The target was a CARD domain-containing protein from Ignisphaera aggregans.

Target sequence: MVKRKRDRLSILFDILKALSEEPQNPTKLAVLVNMPYDRLKKILDELVEKGLLQYEEQGRVRIYSLSKDGCKVYEELRRVRKVLQDYGLLD

Starting antibody Fv, with heavy (HC) and light (LC) chains each numbered sequentially: VH: EVQLVQSGAEVKKPGESLKISCKGSGYLFTYFYIGWVRQMPGKGLEWMGIISPKDLGTRYSPSFQGQVTISADKSISTAYLQWSSLKASDTAMYYCAREMYNRDVFEFWGQGTLVTVSS VL: DIVMTQSPDSLAVSLGERATINCKSSQSVYDSKDGLNDLAWYQQKPGQPPKLLIYWADIQLSGVPDRFSGSGSGTDFTLTISSLQAEDVAVYYCQQSYNDPWTFGQGTKVEIK

Backbone model:
């Protein structure tokens, strides 16, 4: 059975959802979103640059969190996904 | 699973001291504000103040500034609310609550600690 | 302090009918820096702690039934329960977190008619 590749929007949603609940280190986040670390790192860097994520250094480890703008984007995505699910257009 | 477990009910006399606790589990304790909310019998909710996760600093409602002490012990993921000298008017239910990250609302609540102060 | 005033103080609504609760703040809770209203709604059933329903005026918390919705901006806000259920009998509070101290409305008791 071949696993279906997630599109970019689904990947973004999975990352934002995990971070909406709690700040995460990138190792745990990689597990939570089922993604190789090096791919996740590129996406995290982009999201920080765009102002949707922030991080702080805690020793040798970065702890990522949603910015307020990131929280807003996540909630808009969640709302849209809910509407589509109610119409049976998403699982 | 995020949980906030508060210490048990207290029956006290005026003038006695009291320290009640709120133990958090299932989350990164230092990343979330813990707030205290009073509810007097048959009354509404009152924000007493919060303790900041970053520096353990506190912000108090002016109505409670100097009347109570909010503190925390990070090593055991526990926040505290403390009176040096209780008054009968302190009779109330006291809730601790954890913020929803970066949204300044209370998402998770303890079960409450009933404090009764009477002679 | 920002005073939060709810209306009505109590409300009796038939099962399946719409319940509407209003909340007015003594000053705006709209933060122009982020475009958000720092207004939340909580439900409290007898003998239980409050439960968060709505934050930022109109964002429903995950797991809250769809019948709960929030609206409004600035100083005037509304919680709507589109089809009242028996388990919705509770006291509802609005709360602002725009300025310290954070303040709650006095509460609105919702009952079955």
């Amino acid at each position: 059975m071949v696993k279906r590749k997630r599109d970019r929007l689904s990947i973004l949603f999975d990352i934002l959802k995990a971070l909406s609940e709690e700040p995460q280190n990138p190792t745990k986040l990689a597990v939570l979103v089922n993604m190789p670390y090096d791919r996740l790192k590129k996406i995290l860097d982009e999201l920080v640059e765009k102002g949707l994520l922030q991080y702080e250094e805690q020793g040798r480890v970065r702890i990522y969190s949603l910015s307020k703008d990131g929280c807003k984007v996540y909630e808009e995505l969640r709302r849209v996904r809910k509407v589509l699910q109610d119409y049976g257009l998403l699982d | 699973e995020v949980q906030l477990v508060q210490s048990g009910a207290e029956v006290k006399k005026p003038g006695e001291s009291l320290k009640i606790s709120c133990k958090g589990s299932g989350y990164l304790f230092t990343y979330f504000y813990i707030g205290w909310v009073r509810q007097m019998p048959g009354k509404g909710l009152e924000w007493m103040g919060i303790i900041s996760p970053k520096d353990l600093g506190t912000r108090y409602s002016p109505s409670f500034q100097g009347q109570v002490t909010i503190s925390a012990d990070k090593s055991i993921s526990t926040a505290y609310l403390q009176w040096s000298s209780l008054k009968a008017s302190d009779t109330a239910m006291y809730y601790c609550a954890r913020e929803m990250y970066n949204r300044d609302v209370f998402e998770f609540w303890g079960q409450g600690t009933l404090v009764t102060v009477s002679s | 302090d920002i005073v939060m005033t709810q209306s009505p103080d109590s409300l009796a609504v038939s099962l399946g009918e719409r319940a509407t609760i209003n909340c007015k703040s003594s000053q705006s809770v709209y933060d122009s820096k982020d475009g958000l209203n720092d207004l939340a709604w909580y439900q409290q059933k007898p003998g239980q702690p409050p439960k968060l329903l709505i934050y930022w005026a109109d964002i429903q918390l995950s797991g809250v039934p769809d019948r709960f919705s929030g609206s409004g901006s600035g100083t005037d806000f509304t919680l709507t329960i589109s089809s009242l259920q028996a388990e919705d009998v509770a006291v509802y509070y609005c709360q602002q977190s725009y300025n310290d101290p954070w303040t709650f409305g006095q509460g609105t008791k919702v009952e079955i008619k």

All structures and binding effects were computed rather than measured, and may be mistaken.

Threonine in place of HC Leu28, in CDR-H1, was predicted to bind better. Leucine had rested against target Glu22; threonine kept the backbone hydrogen bond to it and added another, suggesting that a small polar group suited this acidic neighbor. HC Tyr31 gained packing against Glu22 but lost hydrogen bonds to target Glu56 and Gln58. This variant became the current lead.

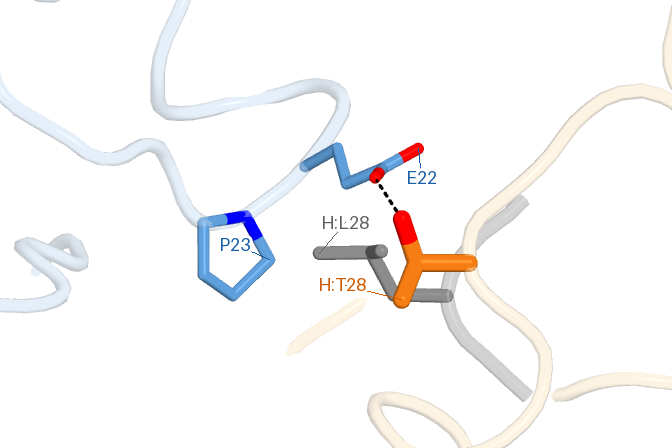
Threonine in place of HC Leu28 near target Glu22 and Pro23, with the old side chain gray, the new one orange and target residues blue. In every panel, a dashed line is a polar contact in that particular model; the description keeps to bonds found in a majority of the models.

Glutamate in place of HC Leu56, in CDR-H2, scored level with the current lead. Neither side chain made steady contact with the target, and the replacement was not kept.

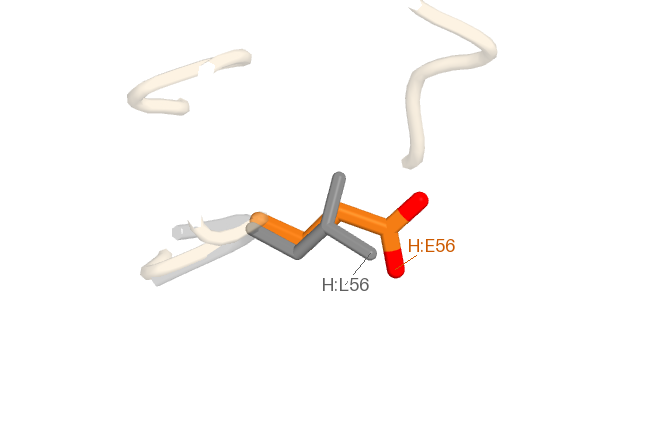
Glutamate in place of HC Leu56, with no target residue near enough to draw.

Proline in place of LC Gly35, in CDR-L1, was predicted to be tolerated, without benefit. Glycine had made no lasting contact, and the more rigid proline only grazed target Lys72. Glycine stayed.

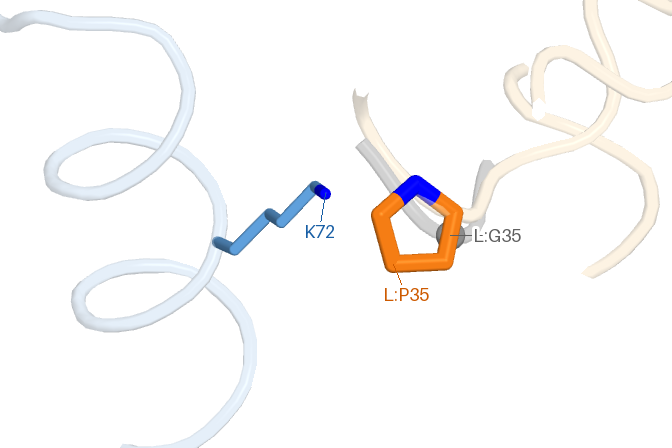
Proline in place of LC Gly35, with target Lys72.

Leucine in place of HC Arg98 was predicted to be severely damaging, and no reliable binding pose emerged. Arginine had only brushed target Glu21, too little to explain the loss. From the base of CDR-H3, it may instead have supported the loop's shape.

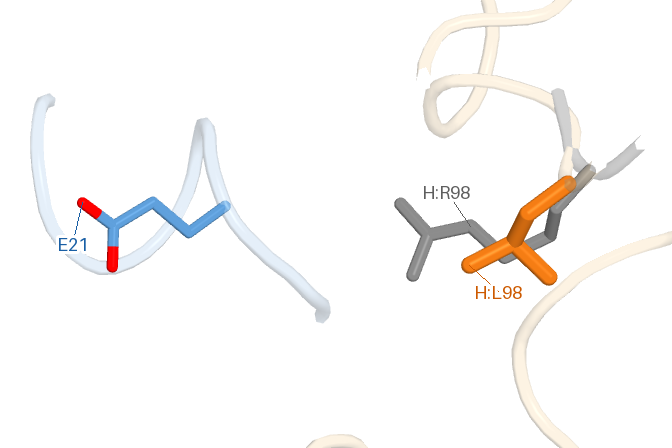
Leucine in place of HC Arg98, with target Glu21.

Alanine in place of HC Tyr31, together with serine in place of HC Arg98, scored far below the current lead. The variant could not be placed on the target with confidence. It removed both the arginine and a ring that had covered target Glu22, Pro23 and Ile63, so neither replacement could be blamed alone.

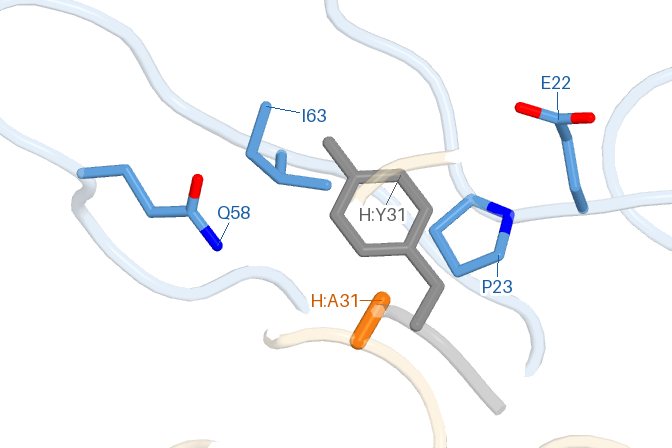
Alanine in place of HC Tyr31, with target Glu22, Pro23, Gln58 and Ile63.

Histidine in place of LC Ile59, in CDR-L2, was expected to hurt. Both side chains lay against target Glu75. Elsewhere, HC Asn102 gained contact with target Cys71, while HC Arg103 lost a hydrogen bond to the target Ser20 backbone. These shifts did not clearly explain the decline, and isoleucine was retained.

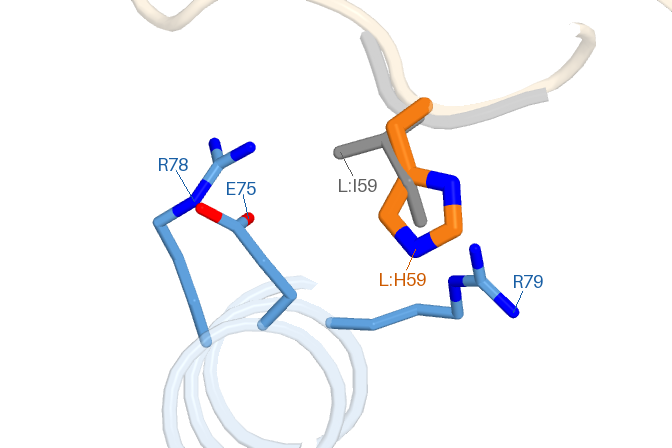
Histidine in place of LC Ile59, with target Glu75, Arg78 and Arg79.

Arginine in place of HC Tyr27, with isoleucine in place of LC Leu36, left predicted binding about unchanged. Arginine formed a salt bridge to target Glu22, which tyrosine had merely skimmed, but also approached the like-charged target Lys28. HC Thr28 and HC Tyr31 lost their hold on Glu22, and isoleucine met target Lys72 more loosely than leucine had. Gains and losses may have cancelled; neither replacement was adopted.

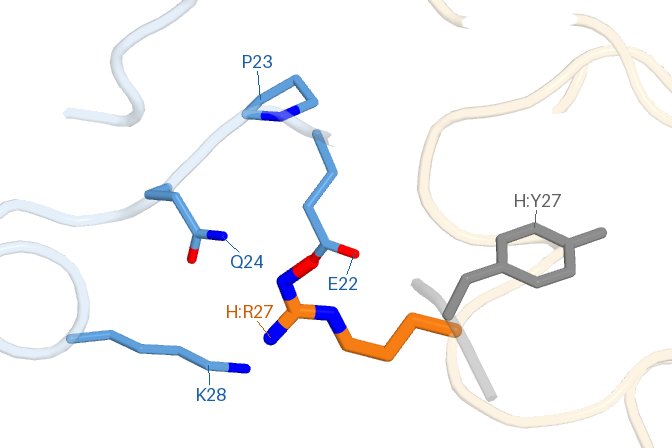
Arginine in place of HC Tyr27, with target Glu22, Pro23, Gln24 and Lys28.

A variant with tyrosine in place of HC Phe32 and proline in place of HC Arg103 was predicted to bind far worse, and gave no trustworthy pose. Phenylalanine had packed against target Glu22. Arginine had paired with target Glu75, lain against Cys71 and hydrogen-bonded to the Ser20 backbone. Proline could supply neither its charge nor its reach, a plausible cause, although the two replacements were not separated.

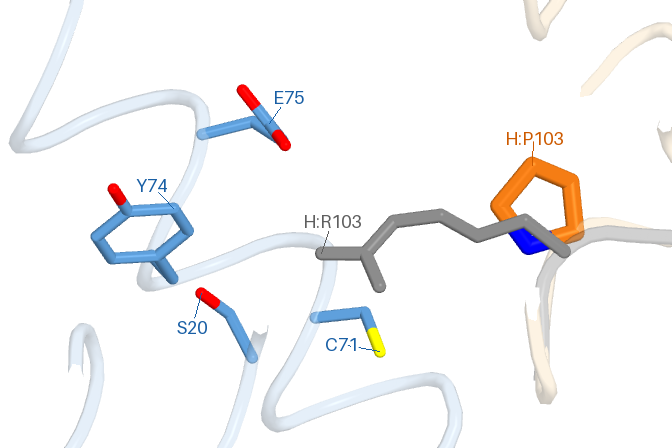
Proline in place of HC Arg103, overlaid on the earlier design's pose, with target Ser20, Cys71, Tyr74 and Glu75.

Leucine in place of HC Asn102, in CDR-H3, was predicted to be advantageous. A hydrogen bond to the target Leu66 backbone gave way to packing against target Ser67 and Cys71, suggesting that this spot favored nonpolar cover. HC Arg103 again lost its bond to target Ser20, which therefore seemed dispensable. The variant became the current lead.

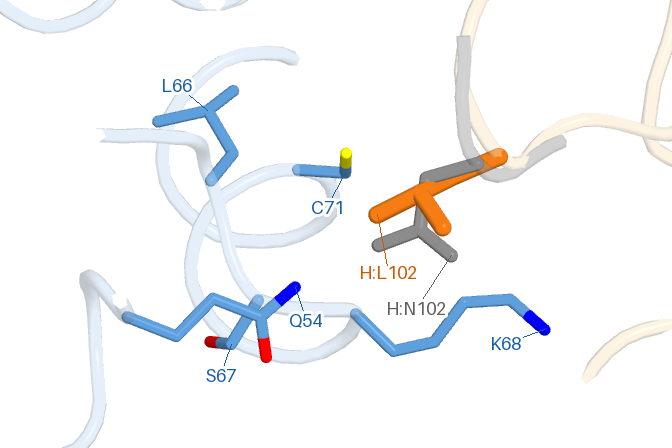
Leucine in place of HC Asn102, with target Leu66, Ser67, Lys68 and Cys71.

Alanine in place of HC Tyr31, this time alone, scored far below the current lead. Where the ring had spanned target Glu22, Pro23 and Ile63, the methyl group scarcely reached Pro23. This partly hydrophobic patch appeared to need a broad side chain.

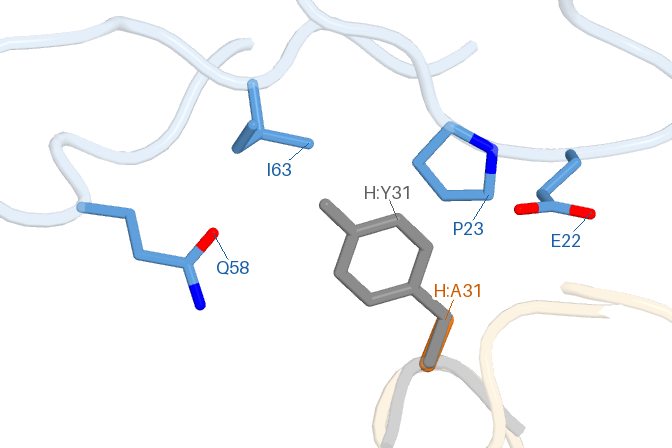
Alanine in place of HC Tyr31, with target Glu22, Pro23, Gln58 and Ile63.

With tyrosine in place of HC Leu102, the antibody was predicted to bind worse. Tyrosine packed against and hydrogen-bonded to target Gln54, but gave up leucine's contacts with Ser67 and Cys71. The ring was perhaps too large for that spot, and leucine stayed.

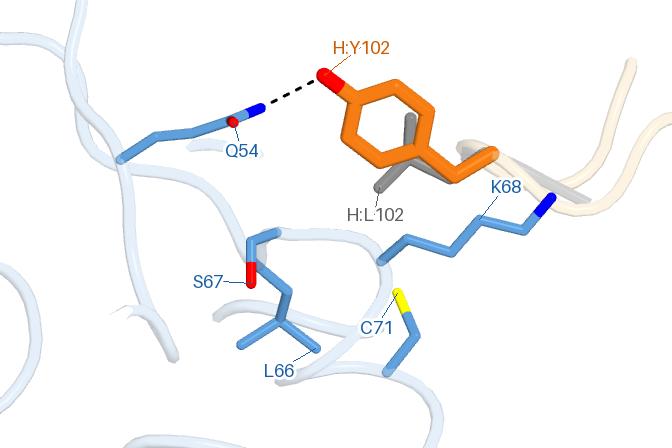
Tyrosine in place of HC Leu102, with target Gln54, Ser67 and Cys71.

Proline in place of HC Tyr101, combined with lysine in place of LC Gly35, scored above the current lead. Tyrosine's packing against target Pro23 and Ser65 vanished, as did its hydrogen bond to Ser65, and neither new residue engaged the target steadily. LC Trp56 gained packing against target Lys72. Proline may have stiffened CDR-H3 favorably, but the contacts did not establish which replacement helped. Both were carried forward.

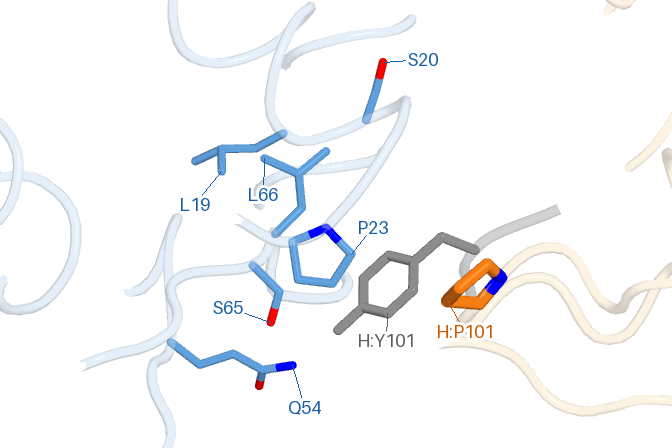
Proline in place of HC Tyr101, with target Pro23, Gln54 and Ser65.

Aspartate in place of HC Arg98, with valine in place of HC Leu102, was expected to hurt greatly. Aspartate made no stable contact, and the shorter valine kept target Lys68 but lost Ser67. HC Arg103 also came away from target Cys71, and LC Trp56 from target Lys72. The result fitted a structural role for HC Arg98, though valine may have contributed.

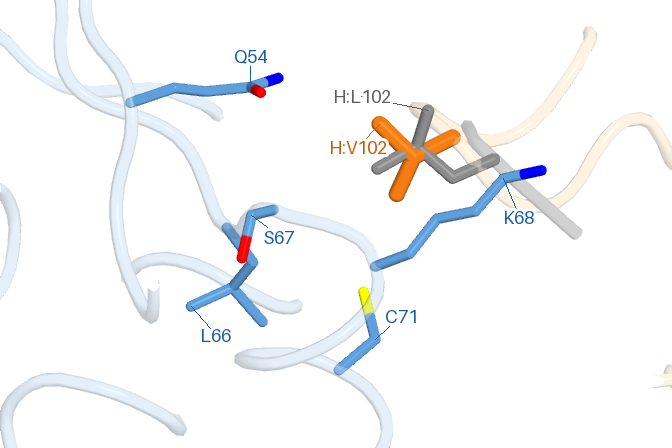
Valine in place of HC Leu102, with target Ser67, Lys68 and Cys71.

Lysine in place of HC Thr30, leucine in place of LC Asp38 and asparagine in place of LC Tyr98 were together expected to help. The long lysine reached target Gln58 with a hydrogen bond, where threonine had made no steady contact. Neither LC position engaged the target before or after. The bond offered one explanation, but no replacement was tested singly, and all three entered the current lead.

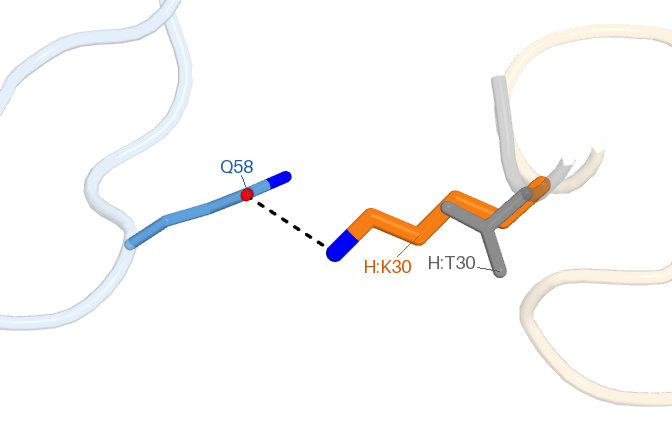
Lysine in place of HC Thr30, with target Gln58.

Tyrosine in place of LC Asp58, in CDR-L2, scored about the same as the current lead. Aspartate had by then only grazed target Arg79, and tyrosine touched Glu76 and Arg79 just as lightly, while LC Tyr55 lost packing against target Glu75. Aspartate was retained.

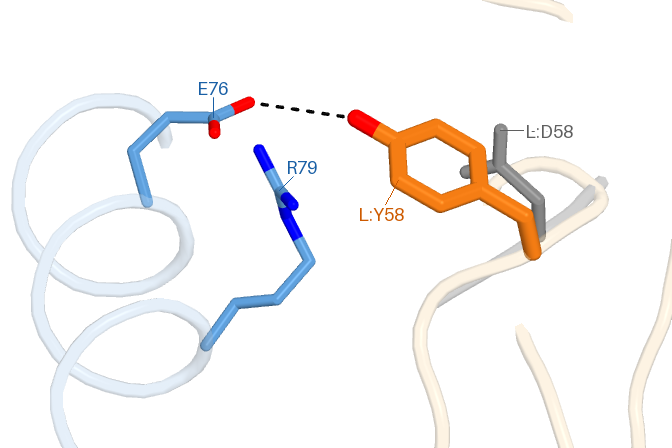
Tyrosine in place of LC Asp58, with target Glu76 and Arg79.

Aspartate in place of HC Thr28 was predicted to be tolerated, with no gain. The backbone hydrogen bond to target Glu22 survived, although threonine's additional bond was lost, two negative charges came close and HC Tyr31 no longer rested on Glu22. Threonine's earlier advantage may thus have reflected small size or polarity more than its extra bond. Threonine stayed.

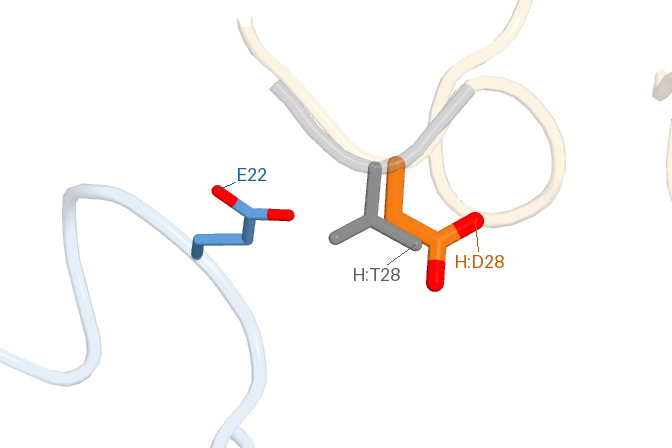
Aspartate in place of HC Thr28, with target Glu22.

Alanine in place of HC Tyr27, with threonine in place of HC Tyr31, was predicted to be highly damaging. HC position 27 remained in marginal contact with target Glu22. Threonine kept target Pro23 but lost Glu22 and Ile63, and the HC Thr28 backbone bond to Glu22 disappeared. Loss of the HC Tyr31 ring was the likelier cause, given the result with alanine alone there.

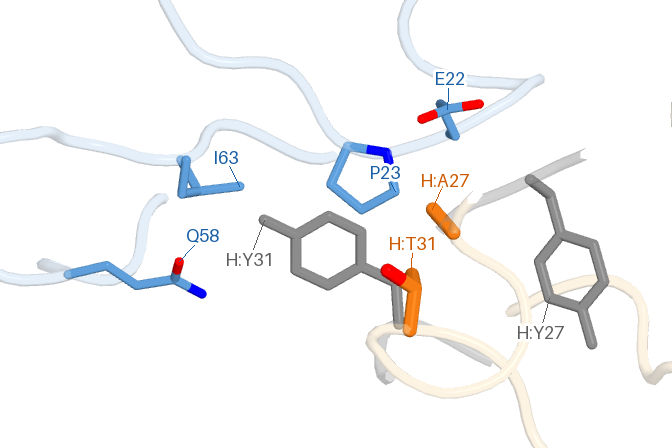
Threonine and alanine in place of HC Tyr31 and HC Tyr27, respectively, with target Glu22, Pro23, Gln58 and Ile63.

The best design carried HC Thr28, Lys30, Pro101 and Leu102, and LC Lys35, Leu38 and Asn98. It was predicted to bind far better than the starting antibody, with a confidently modelled interface.

Final sequence: VH: EVQLVQSGAEVKKPGESLKISCKGSGYTFKYFYIGWVRQMPGKGLEWMGIISPKDLGTRYSPSFQGQVTISADKSISTAYLQWSSLKASDTAMYYCAREMPLRDVFEFWGQGTLVTVSS VL: DIVMTQSPDSLAVSLGERATINCKSSQSVYDSKDKLNLLAWYQQKPGQPPKLLIYWADIQLSGVPDRFSGSGSGTDFTLTISSLQAEDVAVYYCQQSNNDPWTFGQGTKVEIK

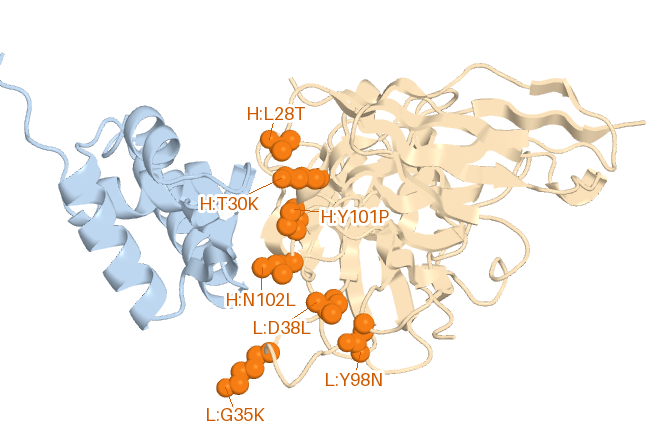
The final complex, with the target pale blue, the antibody pale orange and side chains differing from the start as orange spheres.

Overall, the predictions favored covering two regions of the target. Around target Glu22, Pro23 and Ile63, they favored a large aromatic residue at HC 31 and a small polar one at HC 28, with its backbone bonded to Glu22. HC Phe32 added packing, while HC Lys30 and Lys54 met target Gln58 and Glu56, respectively.

Along the target helix bearing Lys68, Cys71, Lys72 and Glu75, they favored a medium-sized aliphatic residue at HC 102 and retention of LC Ile59. HC Arg103 supplied a positive charge for target Glu75, and LC Asp34 and Asp66 supplied negative charges for target Lys68 and Lys82. LC Tyr55 and Trp56 provided aromatic packing, although most of these supporting residues were never varied alone.

The predictions argued against shrinking HC Tyr31, placing tyrosine at HC 102 or histidine at LC 59 and, less certainly, placing proline at HC 103. They also disfavored replacing HC Arg98, even though it made little contact with the target.